The target is von Willebrand factor A domain-containing protein 5A-like, from Saccostrea.

Target sequence: SFSEESSSDEFDEELHEECCFETPIIPKPSGLKEEKRDQPMKMLKLIENQKFDGSWELTETISKILGKSQNEIKTSATIQDVNVWTTALAIAFLRKYFINQRDEWEMIEEKALKWLKTRNVEGKDVVQEATTFLST

Starting nanobody, numbered sequentially along the chain: QVQLVESGGGLVQAGGSLRLSCAASGSVSLISIDGWYRQAPGKERELVAAILVGSGSTYYADSVKGRFTISRDNAKNTVYLQMNSLKPEDTAVYYCAALLKDDIDLYWGQGTQVTVSS

Predicted complex (target, then binder):
């Protein structure tokens, strides 16, 4: 039944037409490419959620931005501190999806990498693991 | 759930000014970021300006910096885009967009046409 939307009704077998013509060509957002596009508003939301110390906490908002459930993130952590892992994931996300806007988040990344050093974590190694995780 | 309704579009001469408005209704207390996108025929929709509701911080695309100003009336839940020194390449359908605090999907208005003529 996925191909017979009521356009085949007997009183109006023709295709049902939209009744409002003031703006005849308004593309619906749901018809756009649904790939994880670089939507700069998502980048801005991630940046807004960085804590003052440079880290990110795992929240529903952050997990949704990253495209992974909170359970997936917690379970995939090879490091005991989930905030270390979430912070690495945020850096990896910016690098993967917003490389062309790096000047907007370059200082955000620097702050996060500094914070990771204070947590006895090699930022280079954990961000690489996070990059791999986001690709799966 | 929010509804976004744009207004203020129209035809304007190059060098002119236009002010767009976007009134939000519904669960408006959940809005965390408002933005304006535009889409010219045959081109991808692009972010023009955004404002973070909590901090008031703003973002502008390079092509509009110094010419466009985004602002928000928090009491009215209305976001504005003041467009000055308009150029023919600013011609597009302008869409209001919002992100909610706990949602990553953008909510969109239906768009308002801006046409800049010589």
């Amino acid at each position: 039944s996925f191909s017979e939307e009521s356009s085949s009704d007997e009183f109006d077998e023709e295709l049902h037409e939209e009744c409002c013509f003031e703006t005849p060509i308004i593309p619906k957002p749901s018809g756009l490419k649904e790939e994880k596009r670089d939507q700069p508003m998502k980048m801005l939301k991630l940046i807004e959620n960085q804590k003052f110390d440079g880290s990110w906490e795992l929240t529903e908002t952050i997990s949704k931005i990253l495209g992974k459930s909170q359970n997936e993130i917690k379970t995939s952590a090879t490091i005991q501190d989930v905030n270390v892992w979430t912070t690495a994931l945020a850096i990896a996300f910016l690098r993967k999806y917003f490389i062309n806007q790096r000047d907007e988040w370059e200082m955000i990344e620097e702050k996060a990498l500094k914070w990771l050093k204070t947590r006895n974590v090699e930022g280079k190694d954990v961000v690489q693991e996070a990059t791999t995780f986001l690709s799966t | 759930q929010v509804q976004l309704v744009e207004s203020g579009g129209g035809l304007v001469q190059a060098g002119g000014s236009l002010r767009l408005s976007c009134a939000a209704s519904g669960s408006v207390s959940l809005i965390s970021i408002d933005g304006w996108y535009r889409q010219a025929p045959g081109k991808e929709r692009e972010l023009v300006a955004a404002i973070l509701v909590g901090s008031g911080s703003t973002y502008y695309a390079d092509s509009v910096k110094g010419r466009f100003t985004i602002s928000r009336d928090n009491a009215k839940n209305t976001v504005y885009l003041q467009m000055n020194s308009l150029k023919p390449e600013d011609t597009a359908v302008y869409y209001c967009a919002a992100l909610l605090k706990d949602d990553i999907d953008l909510y969109w208005g239906q768009g308002t046409q801006v046409t800049v003529s010589s």

All structures and binding outcomes here are computed predictions, not measurements.

Q: The first step puts alanine in place of the binder's Gly35, a CDR1 residue that only grazes target Met41. Is this likely to hurt the interaction?

A: No, it is predicted to help. The binder shifts and Ala35 rests against Met41, its methyl group probably filling a small gap, although binder Tyr37 and Leu106 lose contact with target Gln39. This design becomes the incumbent, the best so far and the base for further edits.

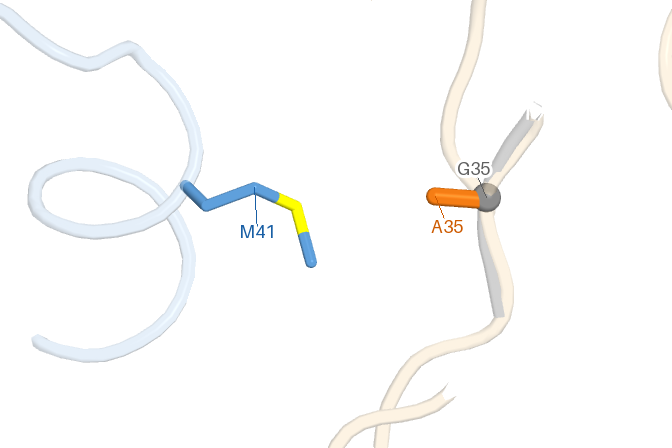
Alanine in place of Gly35 beside target Met41, with the old residue gray, the new orange and the target blue. In every panel, a dashed line is a polar contact in that particular model; a bond that most other predictions lack is treated as absent in the text.

Q: Binder Tyr59, in CDR2, lies against target Pro40, Met43, Leu44 and Glu104, while Asp103, in CDR3, brushes target Lys45 and Thr61. Does phenylalanine in place of Tyr59, with tyrosine in place of Asp103, favor or disfavor binding?

A: The pair disfavors predicted binding. The binder docks differently, with Tyr103 against target Lys42, Lys45, Thr61 and Ile65, and Phe59 keeping only Leu44. Neither edit can be blamed alone.

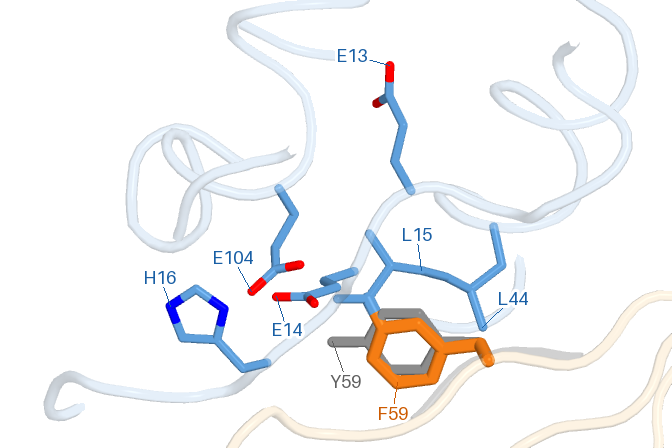
Phenylalanine in place of Tyr59, with target residues including Leu44 and Glu104.

Q: In the binder's CDR3, Ile104 leans on target Lys64. Does valine in place of Ile104 improve complementarity?

A: No, modelled binding worsens. Valine still meets Lys64 in a shifted pose, but with one carbon fewer it may bury less nonpolar surface.

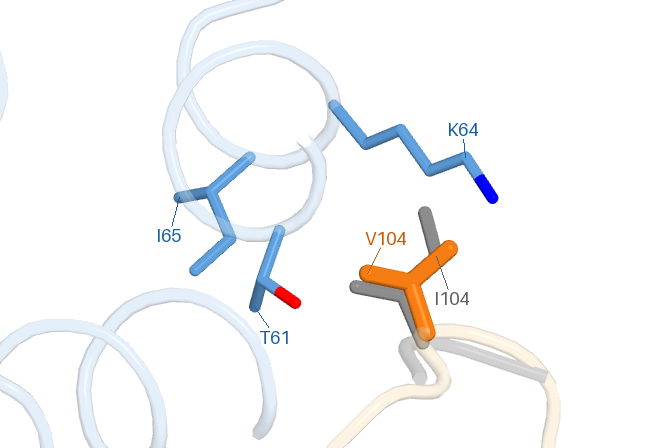
Valine in place of Ile104, with target Thr61, Lys64 and Ile65.

Q: Binder Leu52, in CDR2, touches target Leu44 and Glu48, beside the patch under Tyr59. True or false: alanine in place of Leu52, with serine in place of Tyr59, would favor binding.

A: False; predicted binding is far worse. No reliable pose emerges, so new contacts cannot be read. Shortening both side chains plausibly strips away much of the cover over target Leu44.

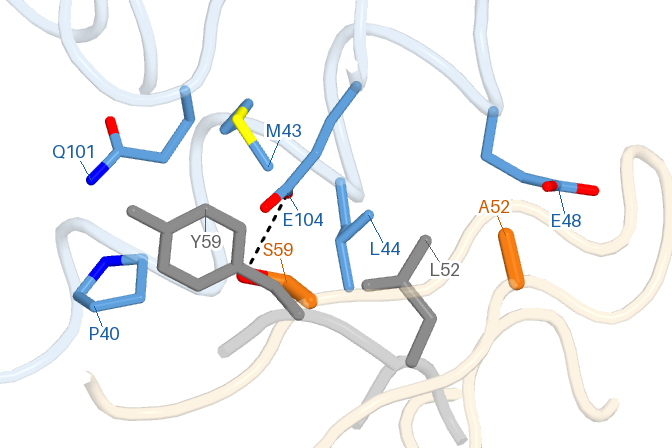
Alanine in place of Leu52 and serine in place of Tyr59, with target Pro40, Met43, Leu44, Glu48 and Glu104.

Q: Would methionine in place of the binder's Tyr59, which covers target Pro40, Met43, Leu44 and Glu104, leave it binding any differently from the incumbent?

A: Yes, more weakly, by prediction. Methionine reaches the same residues, but binder Leu47 loses target Met41. A flexible chain may support this patch less well than a rigid ring.

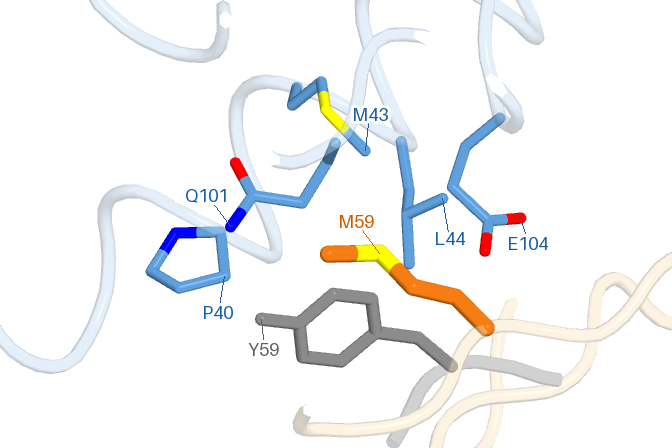
Methionine in place of Tyr59, with target Pro40, Met43, Leu44 and Glu104.

Q: Binder Ile33, in CDR1, nestles among target Met41, Leu44 and Lys45, while binder Asp103 skims target Lys45 and Thr61. Where does a variant with leucine in place of each stand against the incumbent?

A: Far behind in predicted binding, with no dependable pose. The site may need isoleucine's branched shape, or losing aspartate's charge may unsettle CDR3; this step cannot separate the two.

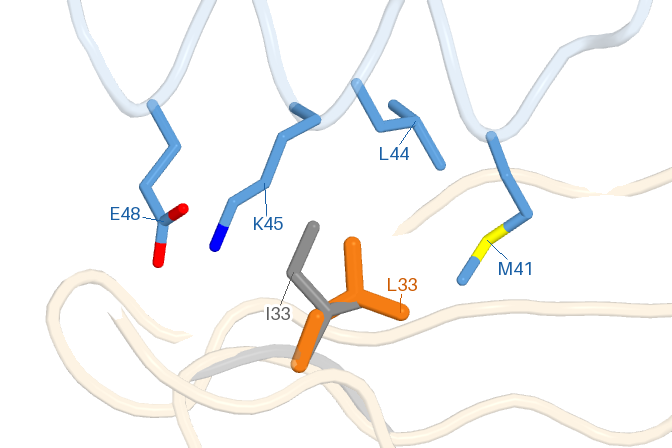
Leucine in place of Ile33, overlaid on the earlier pose with target Met41, Leu44, Lys45 and Glu48.

Q: Is alanine in place of Tyr59, the binder's ring over target Pro40, Met43, Leu44 and Glu104, likely to hurt the interaction?

A: Yes, the predicted loss is large, and the binder can no longer be placed with confidence. This lone edit shows that the tyrosine matters in itself, presumably because a methyl group cannot span so broad a patch.

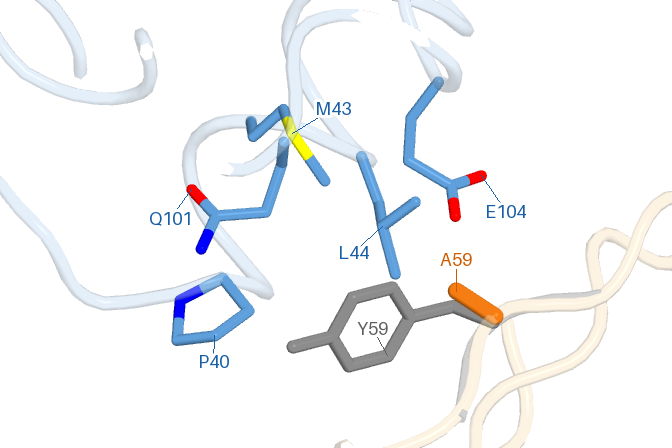
Alanine in place of Tyr59, overlaid on the earlier pose with target Pro40, Met43, Leu44 and Glu104.

Q: Binder Ser57, in CDR2, has no lasting contact with the target. Does arginine in place of Ser57 favor or disfavor binding?

A: It favors predicted binding and joins Ala35 in the incumbent. In a shifted pose, Arg57 lies along target Ile47, forms a salt bridge with target Glu104 and hydrogen-bonds to that residue's backbone. Its length and positive charge appear to engage an acidic site beyond serine's reach.

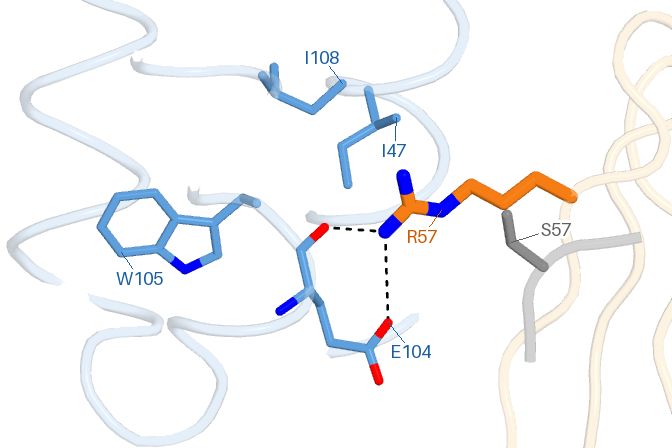
Arginine in place of Ser57, with target Ile47, Glu104, Trp105 and Ile108.

Q: Binder Leu99, in CDR3, sits against target Met41 and Lys45. Does phenylalanine in place of Leu99 improve complementarity?

A: No, computed binding worsens. The ring keeps both partners, but the binder moves and its Ser32 loses a hydrogen bond to target Glu48. The spot may be too tight for added bulk.

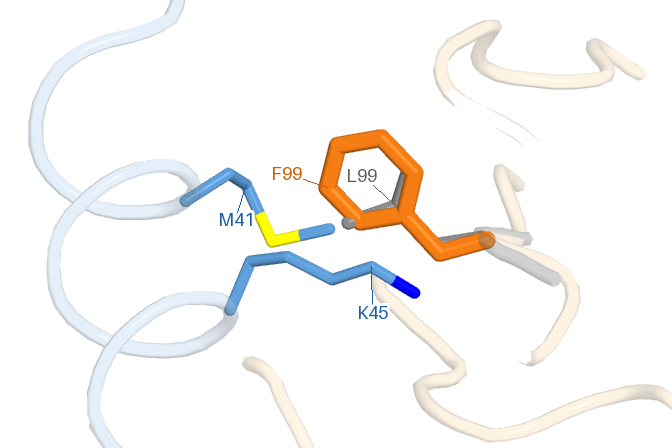
Phenylalanine in place of Leu99, with target Met41 and Lys45.

Q: Binder Leu99 touches target Met41 and Lys45, and neighboring Leu100 hydrogen-bonds to that lysine through its backbone. True or false: serine in place of Leu99, with tyrosine in place of Leu100, would favor binding.

A: True, as modelled, and both edits enter the incumbent. Ser99 hydrogen-bonds to Lys45 and Tyr100 keeps the backbone bond. As the pose adjusts, the lysine gains a bond from the backbone of binder Asp103 and loses one from binder Ser32. Binder Lys101 and Ile104 also pick up target Glu48 and Ile65, respectively. A small polar residue may help the loop gather around the lysine's charge, though neither edit is tested alone.

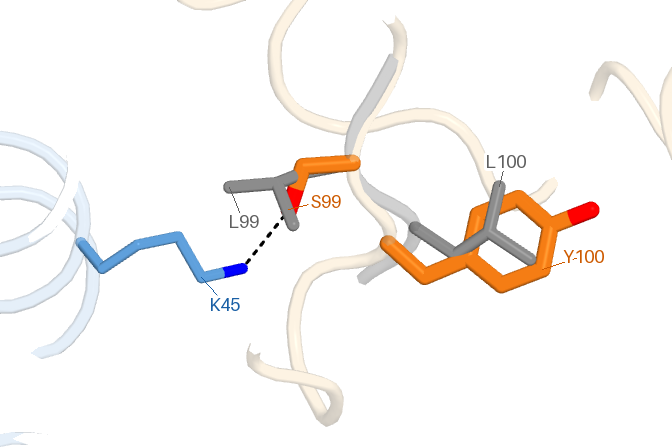
Serine in place of Leu99 and tyrosine in place of Leu100, with target Lys45.

Q: Binder Ala35 now only grazes target Met41, and Asp105, in CDR3, has no steady partner. Would asparagine in place of Ala35, with arginine in place of Asp105, change binding?

A: Yes, it is expected to weaken. Asn35 meets Met41, but the pose moves and binder Tyr37 and Leu106 lose that methionine. The larger, polar asparagine may crowd a greasy site, though the arginine could also contribute.

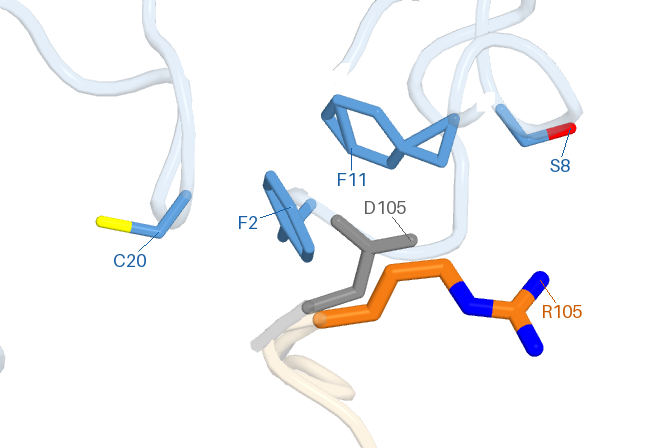
Arginine in place of Asp105, with target Phe2, Ser8, Phe11 and Cys20.

Q: Where does tyrosine in place of Asp105, which holds nothing on the target, leave the binder relative to the incumbent?

A: About level in predicted binding, so the edit is not kept. Tyr105 reaches target Pro29 and Gly31, and binder Tyr107 also meets Pro29. Binder Ile104 gains a backbone hydrogen bond with target Leu32 but loses target Ile65. More contacts need not bring a net gain.

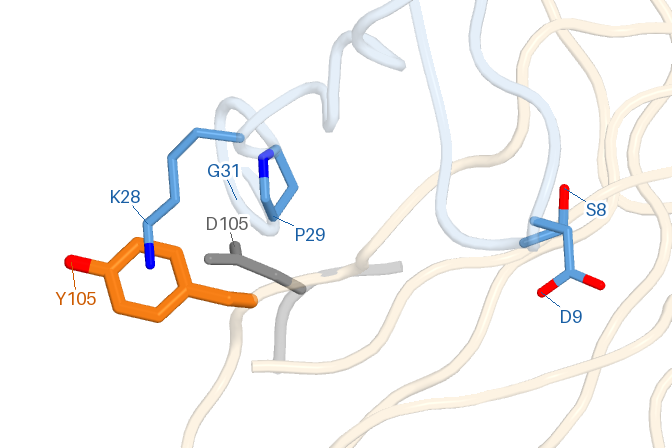
Tyrosine in place of Asp105, with target Lys28, Pro29 and Gly31.

Q: Binder Tyr100 holds target Lys45 through its backbone. Is phenylalanine in place of Tyr100 likely to hurt the interaction?

A: No, predicted binding stays about the same, and the incumbent keeps tyrosine. The backbone bond survives a shift in pose, which suggests the hydroxyl adds little.

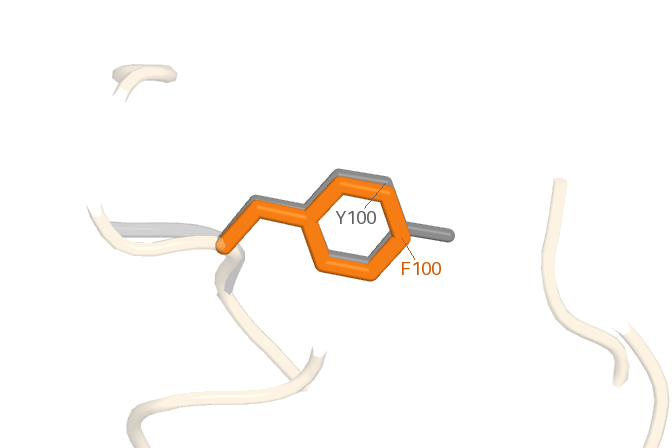
Phenylalanine in place of Tyr100, with no target residue near enough to draw.

Q: Binder Lys101, in CDR3, rests on target Glu48. Does glutamate in place of Lys101 favor or disfavor binding?

A: It does neither in the model, so lysine stays. Glu101 only brushes target Lys45 and Glu48. Tolerance of a reversed charge suggests that this contact carries little weight.

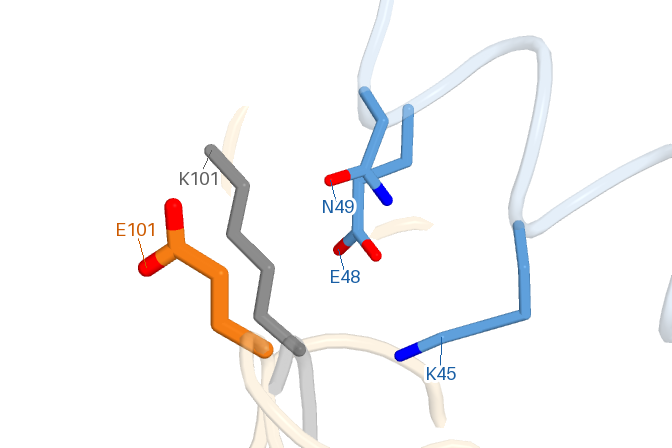
Glutamate in place of Lys101, with target Lys45, Glu48 and Asn49.

Q: Binder Leu106, in CDR3, presses on target Met41. Does isoleucine in place of Leu106 improve complementarity?

A: No, computed binding is essentially unchanged, and leucine remains. Ile106 still meets Met41 in a shifted pose, so either branched hydrophobic shape seems to serve.

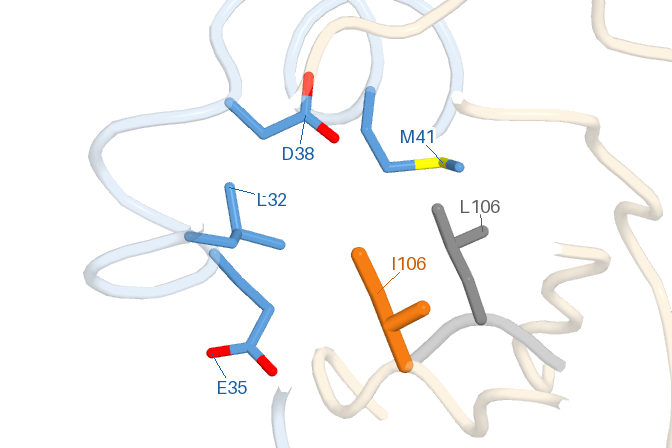
Isoleucine in place of Leu106, with target Leu32, Glu35, Asp38 and Met41.

Q: Binder Ile33 now touches target Met41, Leu44 and Glu48, and binder Tyr59 still covers target Pro40, Met43, Leu44 and Glu104. True or false: valine in place of Ile33, with phenylalanine in place of Tyr59, would favor binding.

A: False; the pair is predicted to disfavor it. Val33 keeps only Met41, and Phe59 trades Pro40 for target Ile47. Binder Leu52, Arg57 and Lys101 lose target Leu44, Ile47 and Glu48, respectively. A hydrogen bond from binder Ser32 to target Lys45 and a salt bridge from binder Lys65 to target Glu104 apparently fail to offset the looser packing. Either edit could be responsible.

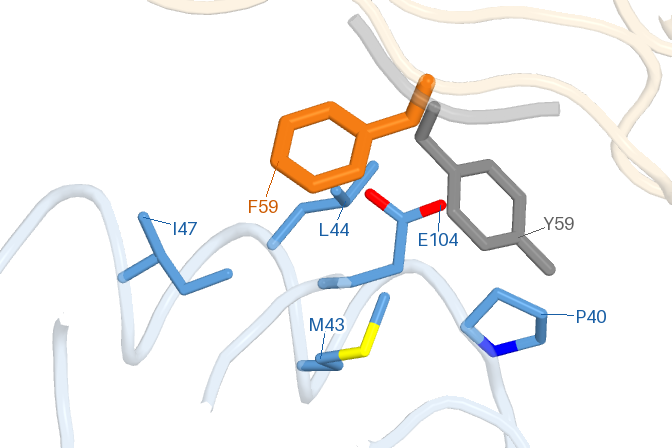
Phenylalanine in place of Tyr59, with target Pro40, Met43, Leu44, Ile47 and Glu104.

The best design overall carries alanine in place of Gly35, arginine in place of Ser57, serine in place of Leu99 and tyrosine in place of Leu100. It is predicted to bind far better than the start, and its interface is modelled with confidence.

Final sequence: QVQLVESGGGLVQAGGSLRLSCAASGSVSLISIDAWYRQAPGKERELVAAILVGSGRTYYADSVKGRFTISRDNAKNTVYLQMNSLKPEDTAVYYCAASYKDDIDLYWGQGTQVTVSS

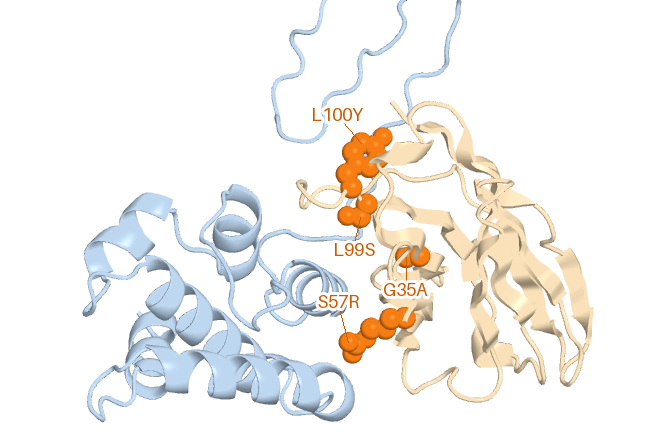
The final complex, with the target pale blue, the binder pale orange and the side chains that differ from the start as orange spheres.

The predictions favor a binder that closely covers the target's helical patch of Pro40, Met41, Met43 and Leu44. Tyrosine is preferred at binder position 59, where methionine falls short and alanine costs a great deal. Binder Ile33 and Leu52 add to this cover and seem worth keeping, although each is changed only alongside another edit. Near target Met41, alanine does better than glycine at binder position 35, and position 106 accepts leucine or isoleucine.

Around that patch, the predictions favor polar partners for the target's charges: arginine at binder position 57 for target Glu104, and serine at 99, introduced together with Tyr100, joining the CDR3 backbone around target Lys45. Isoleucine is preferred to valine at binder position 104, against target Lys64 and Ile65. The single edits at binder positions 100, 101 and 105 make little difference. The changes to avoid are trimming the side chains at 59 and 104, putting a bulky ring at 99 and, less certainly, placing a larger polar residue at 35.